Q: This site on CutA, a bacterial divalent-cation tolerance protein, mixes aromatic and aliphatic side chains with glutamates and glutamines. How does a minibinder cover the greasy parts while giving the polar groups partners to replace water?

The target is: MNIIIVSTTFTKKEDAERIAGLLLDRKLIACAQISGPITSIYRWQEKVTSATEYTLSLKTTQHLFQTVQETLIQEHPYELPEILGQEIHHVSRAYHDWVCGEVK

The starting binder is: GPEVNIGDADAKTTLFFIAMFIEFMERYEAMLAELEAELASEGGDTPEVRETIEIVREFYRKTEEKYNEYSAFYYENFIAQ

Predicted starting complex, target first:
């Protein structure tokens, strides 16, 4: 069972905290880390836009990615949230076993 | 990423979201079809499968609500003019 990191961003740290709690309560992730603030720069509606955001990094397993993604789509305050999954090929055995044991 | 207020969306952006919500509903329908097939299979009727079906049904309902909202906004602001 492969470990993945799922990442997303929020305007408000409180939203990142709420979403992390929801995912933990549903056993969809083992761990969440919130960092920031960061400066995000992107083009939207043909304009270069700058915003202050917070990142949310989630540790879970590959088989849960689709469920985490759909939960984020539904619960995220953004209509088009950043949702990125990265497969982790090198992880310590103890941490791997802990993550797998904490999720569905 | 963009925190979109529907009242600020131009026609192109509104159509992008409408198309996205249609794609989501189609994906949820496909997921439900697979889950219903699993539910009907030998050994597939489990509390876990039933719970997942209810979660995906709720995802569909919330997405349909957004689709209806954006479709109405598009019609009122860019068609009925």
């Amino acid at each position: 069972m492969n470990i993945i990191i799922v990442s997303t961003t929020f305007t408000k740290k409180e939203d990142a905290e709420r979403i992390a709690g929801l995912l933990l309560d549903r056993k969809l992730i083992a761990c969440a880390q919130i960092s920031g603030p960061i400066t995000s720069i992107y083009r939207w509606q043909e304009k270069v836009t700058s915003a202050t955001e917070y990142t949310l990094s989630l540790k879970t397993t590959q088989h849960l990615f689709q469920t985490v993604q759909e939960t984020l789509i539904q619960e995220h305050p953004y209509e088009l949230p950043e949702i990125l999954g990265q497969e982790i090929h090198h992880v310590s055995r103890a941490y791997h076993d802990w993550v797998c044991g904490e999720v569905k | 990423g963009p925190e979109v207020n529907i009242g600020d969306a131009d026609a192109k952006t509104t159509l992008f979201f409408i198309a996205m919500f249609i794609e989501f509903m189609e994906r949820y329908e496909a997921m439900l079809a697979e889950l219903e097939a699993e539910l009907a299979s030998e050994g597939g009727d489990t509390p876990e499968v039933r719970e997942t079906i209810e979660i995906v049904r709720e995802f569909y309902r919330k997405t349909e609500e957004k689709y209806n909202e954006y479709s109405a906004f598009y019609y009122e602001n860019f068609i009925a003019q």

A: Each step mutates the incumbent, the best design so far. All structures and binding outcomes here come from computational prediction, not measurement.

Q: Binder F17, in the first helix, rests against target W44, E79 and L80. Is the binder improved by F17M?

A: It appears not; predicted binding is about the same, so F17 stays. Methionine keeps only the contact with target E79, which suggests that the ring itself is dispensable.

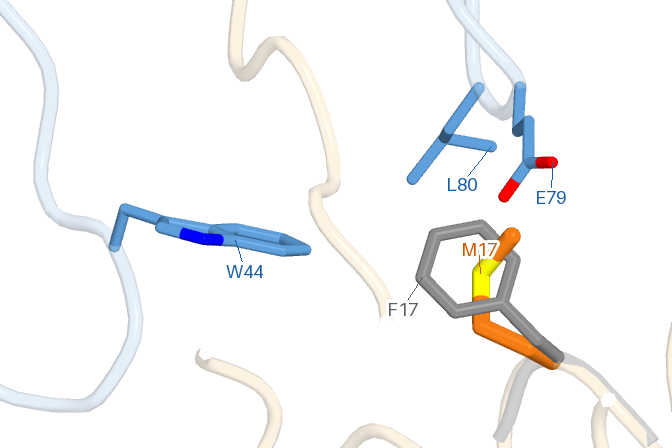
F17M beside target W44, E79 and L80, with the old side chain gray, the new one orange and target residues blue. Only one of the repeated predictions is pictured each time, with dashes for its possible hydrogen bonds; the discussion ignores those that don't recur across predictions.

Q: Binder E51, in the second helix, has no steady target contact. Does the E51A variant retain less affinity than the incumbent?

A: No, it is predicted to retain about the same, and is not kept. Alanine makes no lasting contact either.

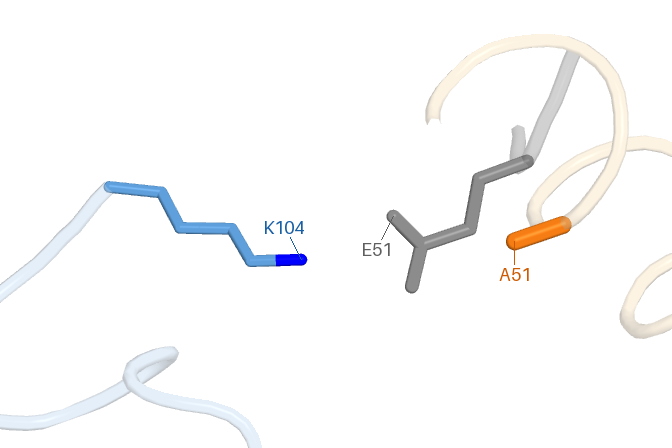
E51A with target K104.

Q: Binder P2, in the opening loop, lies against target Y42 and W44, and F59, in the second helix, against target E70 and Q74. Do P2V and F59R together strengthen or weaken the complex?

A: They weaken it in the prediction and are dropped. The binder cannot be placed with confidence, so contacts cannot explain the loss or assign it to either mutation.

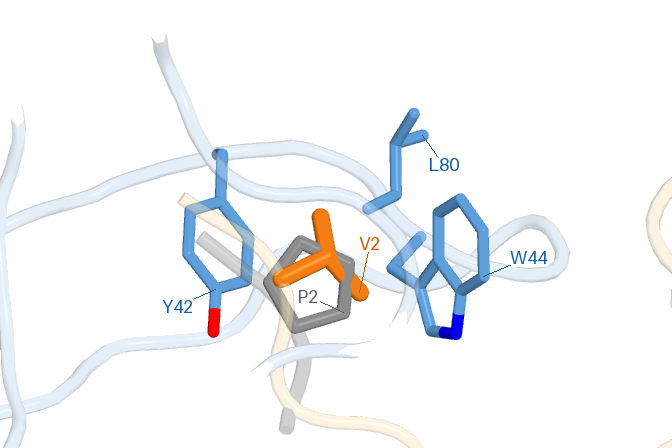
P2V with target Y42, W44 and L80.

Q: Binder loop residue A9 grazes target Q45. Is the design improved by A9L?

A: It appears so; predicted binding improves, making this the incumbent. Leucine only brushes target W44 and Q45, while binder E3 loses its hydrogen bond to target T11 and binder V4 leaves target W44. Extra hydrophobic cover may help, but the contacts do not clearly explain the gain.

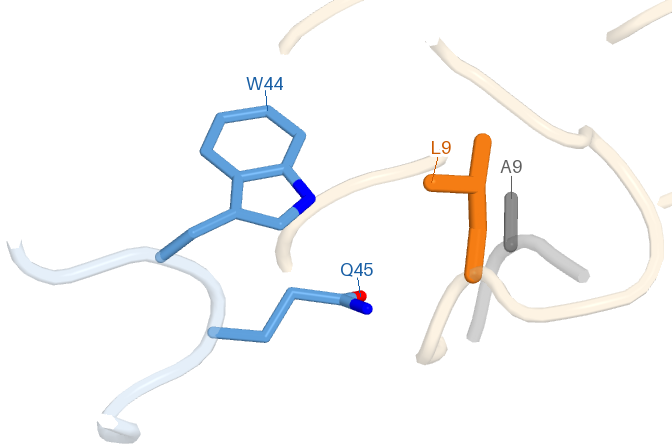
A9L with target W44 and Q45.

Q: Binder F24, in the first helix, leans on target I73. Does the F24R variant retain less affinity?

A: No, its computed affinity is similar, and the incumbent stands. Arginine still meets target I73 and adds a hydrogen bond to the backbone of target E79, perhaps just repaying the loss of the ring.

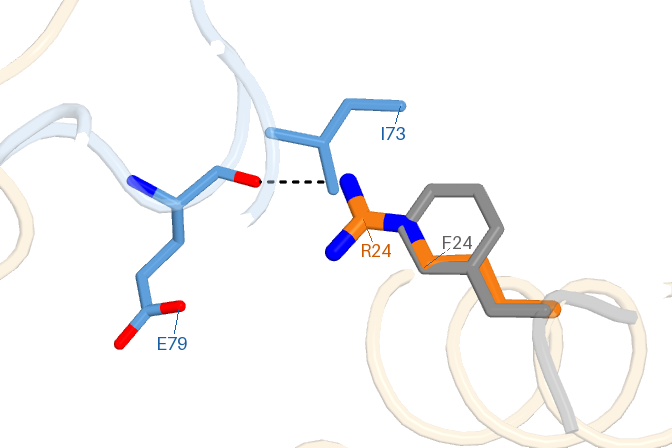
F24R with target I73 and E79.

Q: Does F59S, which removes the binder's ring from target E70 and Q74, strengthen or weaken the complex?

A: Neither, by prediction, so F59 stays. Serine retains contact with target Q74 alone, suggesting that phenylalanine contributes little in this design.

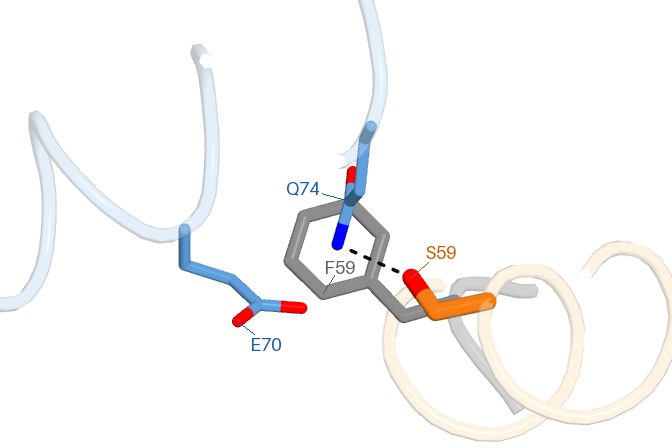
F59S with target E70 and Q74.

Q: One turn beyond that ring, binder K62 lightly touches target Q74 and E75. Is the binder improved by F59W with K62R?

A: It appears so; modelled binding is stronger, and both are carried forward. Tryptophan covers target E70 and Q74, while arginine forms a salt bridge with target E75 and a hydrogen bond to the backbone of Q74. A broader ring and arginine's several hydrogen-bond donors could each help, but their effects are not separated.

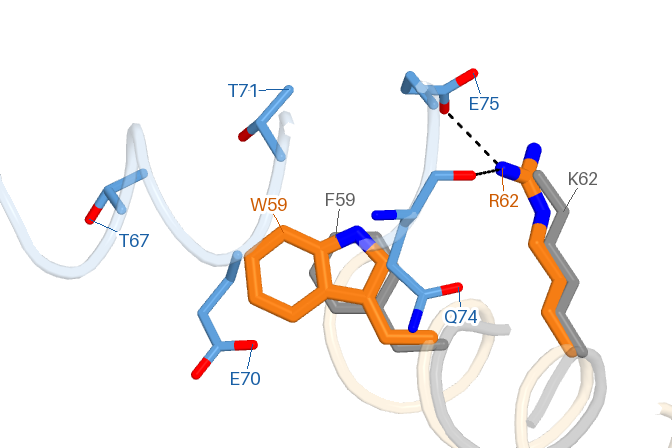
F59W and K62R with target E70, Q74 and E75.

Q: Binder L9 skims target W44 and Q45, and binder R62 holds target Q74 and E75. Does a variant with L9F and R62Y retain less affinity?

A: Yes, far less is predicted, and it is discarded. Phenylalanine settles against target W44, but tyrosine only grazes target Q74. Losing arginine's salt bridge and hydrogen bond is a plausible cause, though the loop also changes: binder V4 trades target E79 for W44.

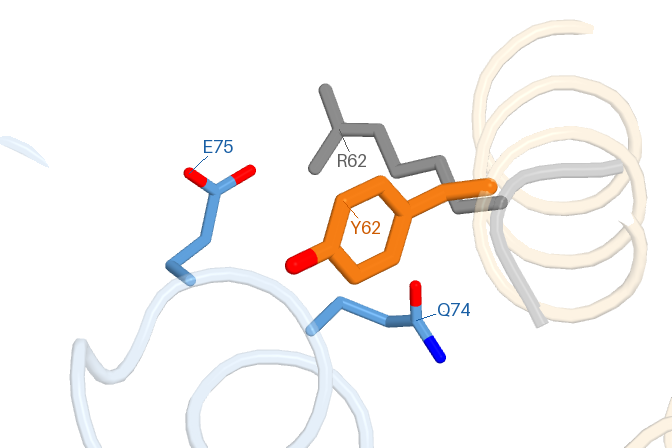
R62Y with target Q74 and E75.

Q: Binder loop residue E3 now just reaches target T11. Does E3K strengthen or weaken the complex?

A: It is expected to do neither, so E3 remains. Lysine's contact with target T11 is equally faint, and charge seems to matter little here.

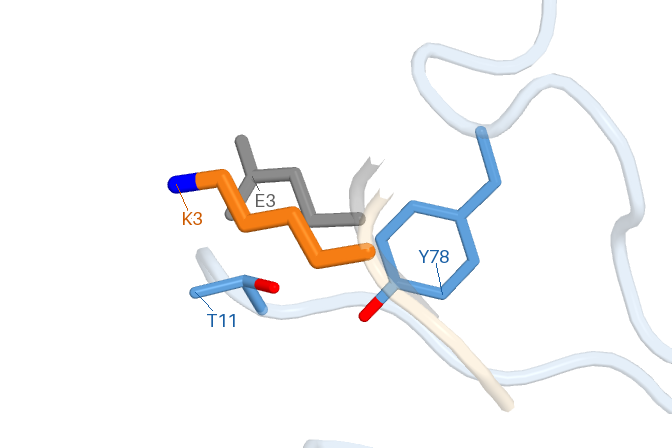
E3K with target T11 and Y78.

Q: Binder T52, in the second helix, has no stable target partner. Is the design improved by T52D?

A: It appears so; with better predicted binding, it becomes the incumbent. Aspartate comes just within reach of target K104. Elsewhere, binder E3 settles against target T11 and regains its hydrogen bond, and binder W59 meets target T71. Attraction to the lysine may adjust how the binder sits, though the direct contact is marginal.

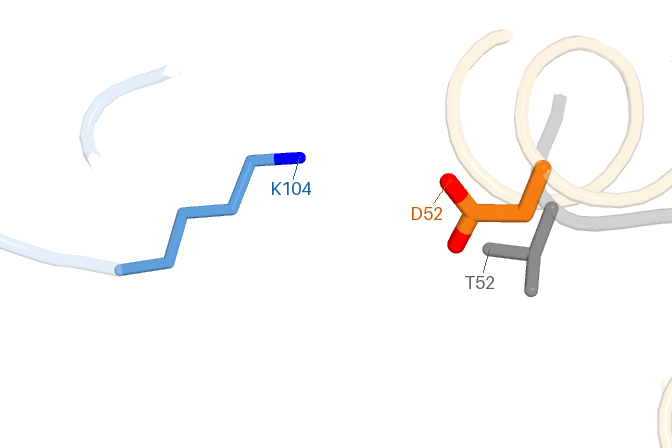
T52D with target K104.

Q: Binder loop residue D10 touches target Q45 and makes a backbone hydrogen bond with it. Binder R27, in the first helix, and R62 form salt bridges with target E70 and E75, respectively. Do D10N, R27I and R62E together leave less affinity?

A: Yes, computed affinity falls, and none is kept. Asparagine preserves the backbone bond, but isoleucine scarcely reaches target E70, and glutamate scarcely reaches target Q74. Losing both salt bridges on an acidic helix is the likely cost, though no single mutation can be blamed.

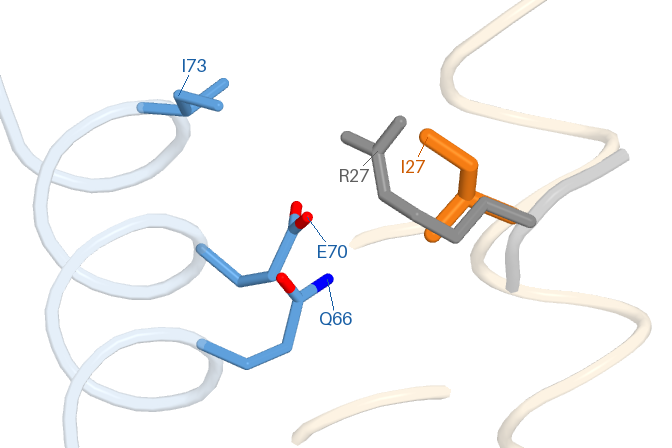
R27I with target Q66, E70 and I73.

Q: Binder Y28, in the first helix, lies against target E70 and Q74 and hydrogen-bonds to both. Does Y28D strengthen or weaken the complex?

A: It weakens the modelled complex and is dropped. Aspartate still bonds to target Q74 but puts a negative charge near target E70, probably causing repulsion. Binder R62 also loses its backbone bond to target Q74.

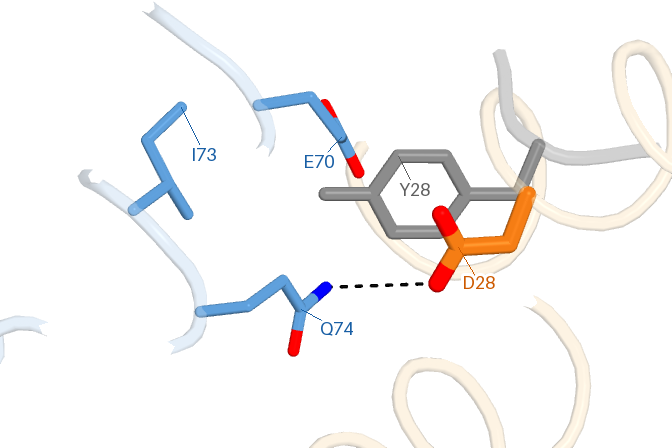
Y28D with target E70, I73 and Q74.

Q: Binder P2 sits on target Y42 and W44, and binder F17 on target W44, E79 and L80. Is the binder improved by P2V with F17T?

A: It appears not; predicted binding worsens greatly, so the incumbent stays. Valine keeps proline's partners and adds a backbone hydrogen bond with target L80, which threonine only brushes. Despite some new contacts elsewhere, binder G1 loses its bond to target E53. Small, polar threonine may leave the hydrophobic patch uncovered, but P2V, present in both this losing pair and the earlier one, could also be responsible.

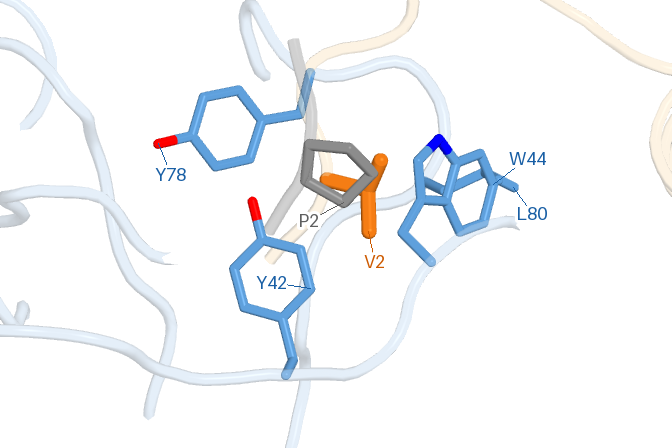
P2V with target Y42, W44, Y78 and L80.

Q: Binder E69, in the second helix, makes no lasting target contact. Does the E69K variant retain less affinity?

A: No, predicted affinity holds level, and E69 stays. Lysine finds no partner either, so added positive charge alone seems insufficient.

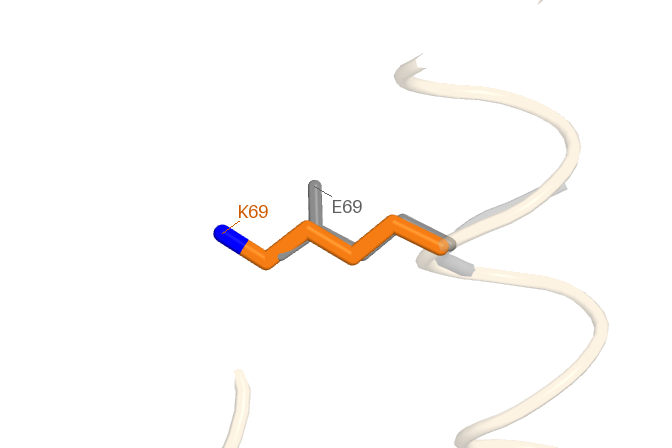
E69K, with no target residue close enough to draw.

Q: Does Y28T, replacing the binder tyrosine bonded to target E70 and Q74, strengthen or weaken the complex?

A: Neither, in the prediction, and it is not adopted. Threonine hardly reaches those residues, but binder M31 now meets target E70 and binder W59 hydrogen-bonds to target E75. These contacts may compensate, and the contrast with aspartate suggests that charge matters more here than size.

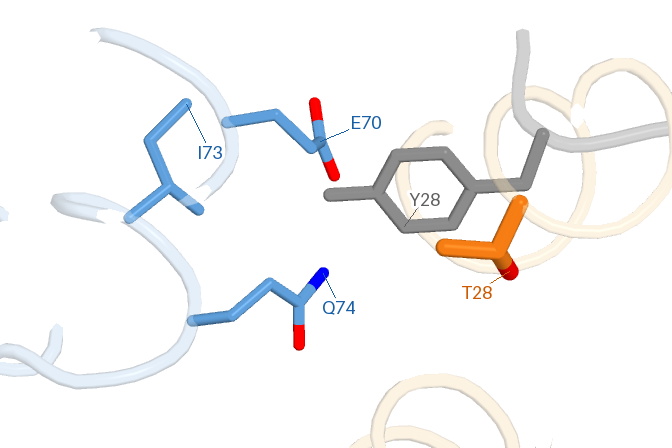
Y28T with target E70, I73 and Q74.

Q: Binder K12 and I18, in the first helix, lack steady target contacts. Is the design improved by K12S with I18M?

A: It appears not; computed binding hardly changes, and neither is kept. Both replacements also stay out of the interface.

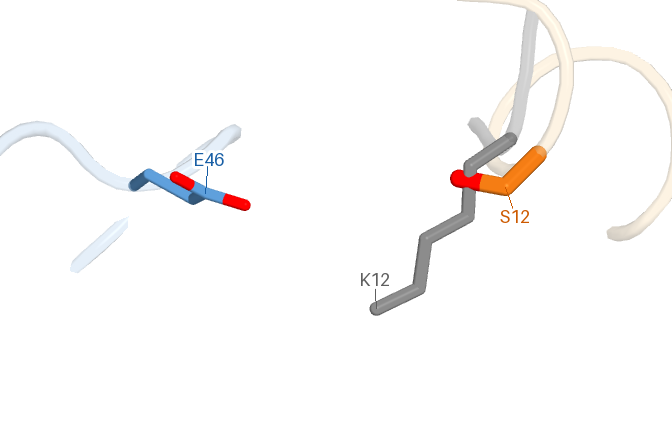
K12S with target E46.

Q: Binder F24 touches target I73, binder Y28 bonds to target E70 and Q74, and binder E65, in the second helix, has no steady partner. Do F24R, Y28T and E65R together leave less affinity?

A: No, the variant is predicted to hold more and becomes the incumbent. Binder R24 lies along target I73 and Q74 and bonds to the backbone of target E79. Binder T28 makes only glancing contacts, M31 and W59 gain the same ones as with Y28T alone, and R65 has none. F24R and Y28T are each neutral in earlier steps, so the smaller threonine may give arginine room, though a longer-range effect of E65R is also possible.

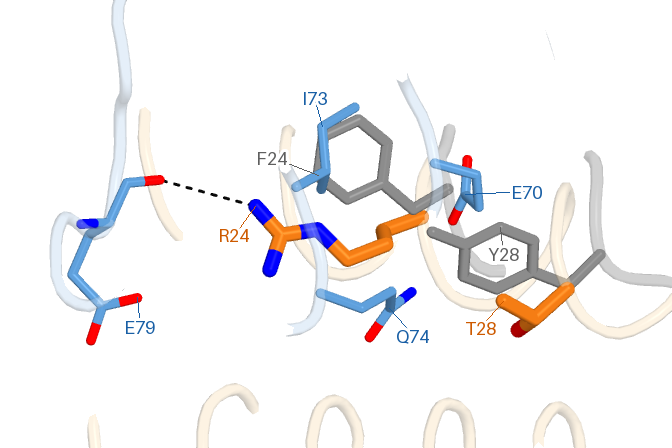
Y28T and F24R with target E70, I73, Q74 and E79.

Q: Binder F16, in the first helix, rests on target L80, while binder K12 and second-helix V49 have no steady contacts. Do K12S, F16G and V49T strengthen or weaken the complex?

A: Neither, as modelled, so the incumbent stands. None of the new residues engages the target, and binder R24 loses its bond to target E79. The contacts do not explain why these losses are tolerated.

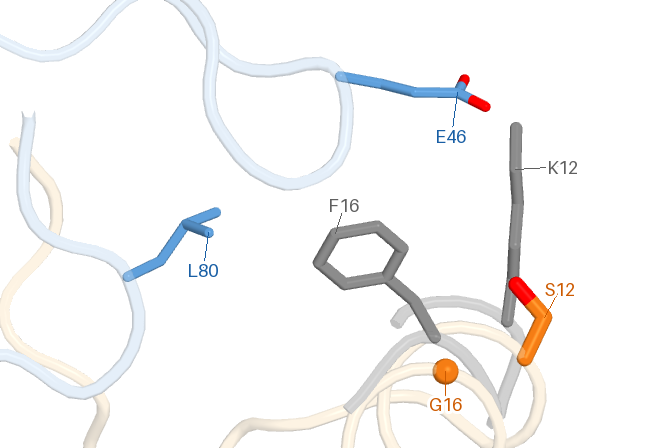
F16G and K12S with target E46 and L80.

Q: Binder W59 spans target E70, T71 and Q74 and hydrogen-bonds to target E75. Is the binder improved by W59Q?

A: It appears not; predicted binding is far worse, and W59 stays. Glutamine touches only target Q74, although binder T63 regains a hydrogen bond to that residue. Since serine can replace phenylalanine earlier without penalty, the interface has probably come to depend on tryptophan's broad face and ring NH as its neighbours change.

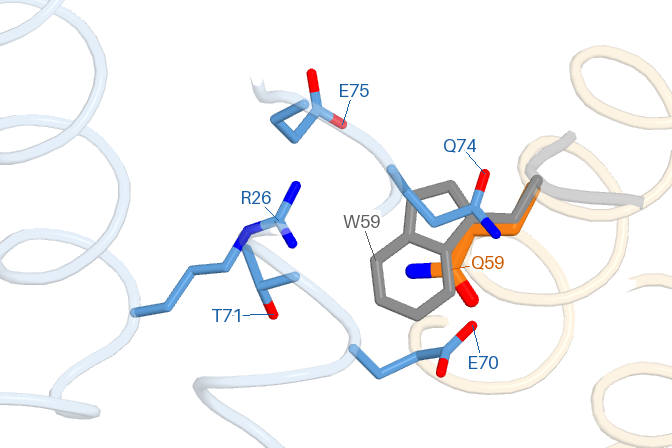
W59Q with target E70, T71, Q74 and E75.

Q: Which design is best overall?

A: The incumbent carrying A9L, F24R, Y28T, T52D, F59W, K62R and E65R. It is predicted to bind far better than the start, with a confidently modelled interface.

Its sequence is: GPEVNIGDLDAKTTLFFIAMFIERMERTEAMLAELEAELASEGGDTPEVREDIEIVREWYRRTERKYNEYSAFYYENFIAQ

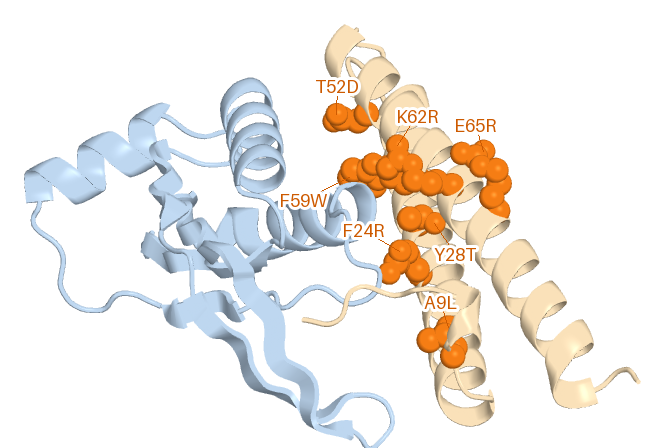
The final complex, with the target pale blue, the binder pale orange and side chains that differ from the start as orange spheres.

Q: What does this target want from a binder?

A: Along the target's acidic helix, the predictions favor tryptophan at binder position 59, with arginines at 27 and 62 pairing with target E70 and E75. They favor binder R24 and T28 in combination, alongside R65, and aspartate at 52 near target K104. Binder K66 adds a salt bridge to target E79.

Across target Y42, W44 and L80, they favor hydrophobic cover from binder P2, leucine at 9 and a sizeable nonpolar residue at 17, while the binder's loop makes backbone hydrogen bonds to target Y42, Q45 and E53.

They argue against negative charge at binder position 28 and against trading the established tryptophan for glutamine. On the evidence of combined mutations only, they also disfavor removing the arginine salt bridges or pairing valine at 2 with threonine at 17.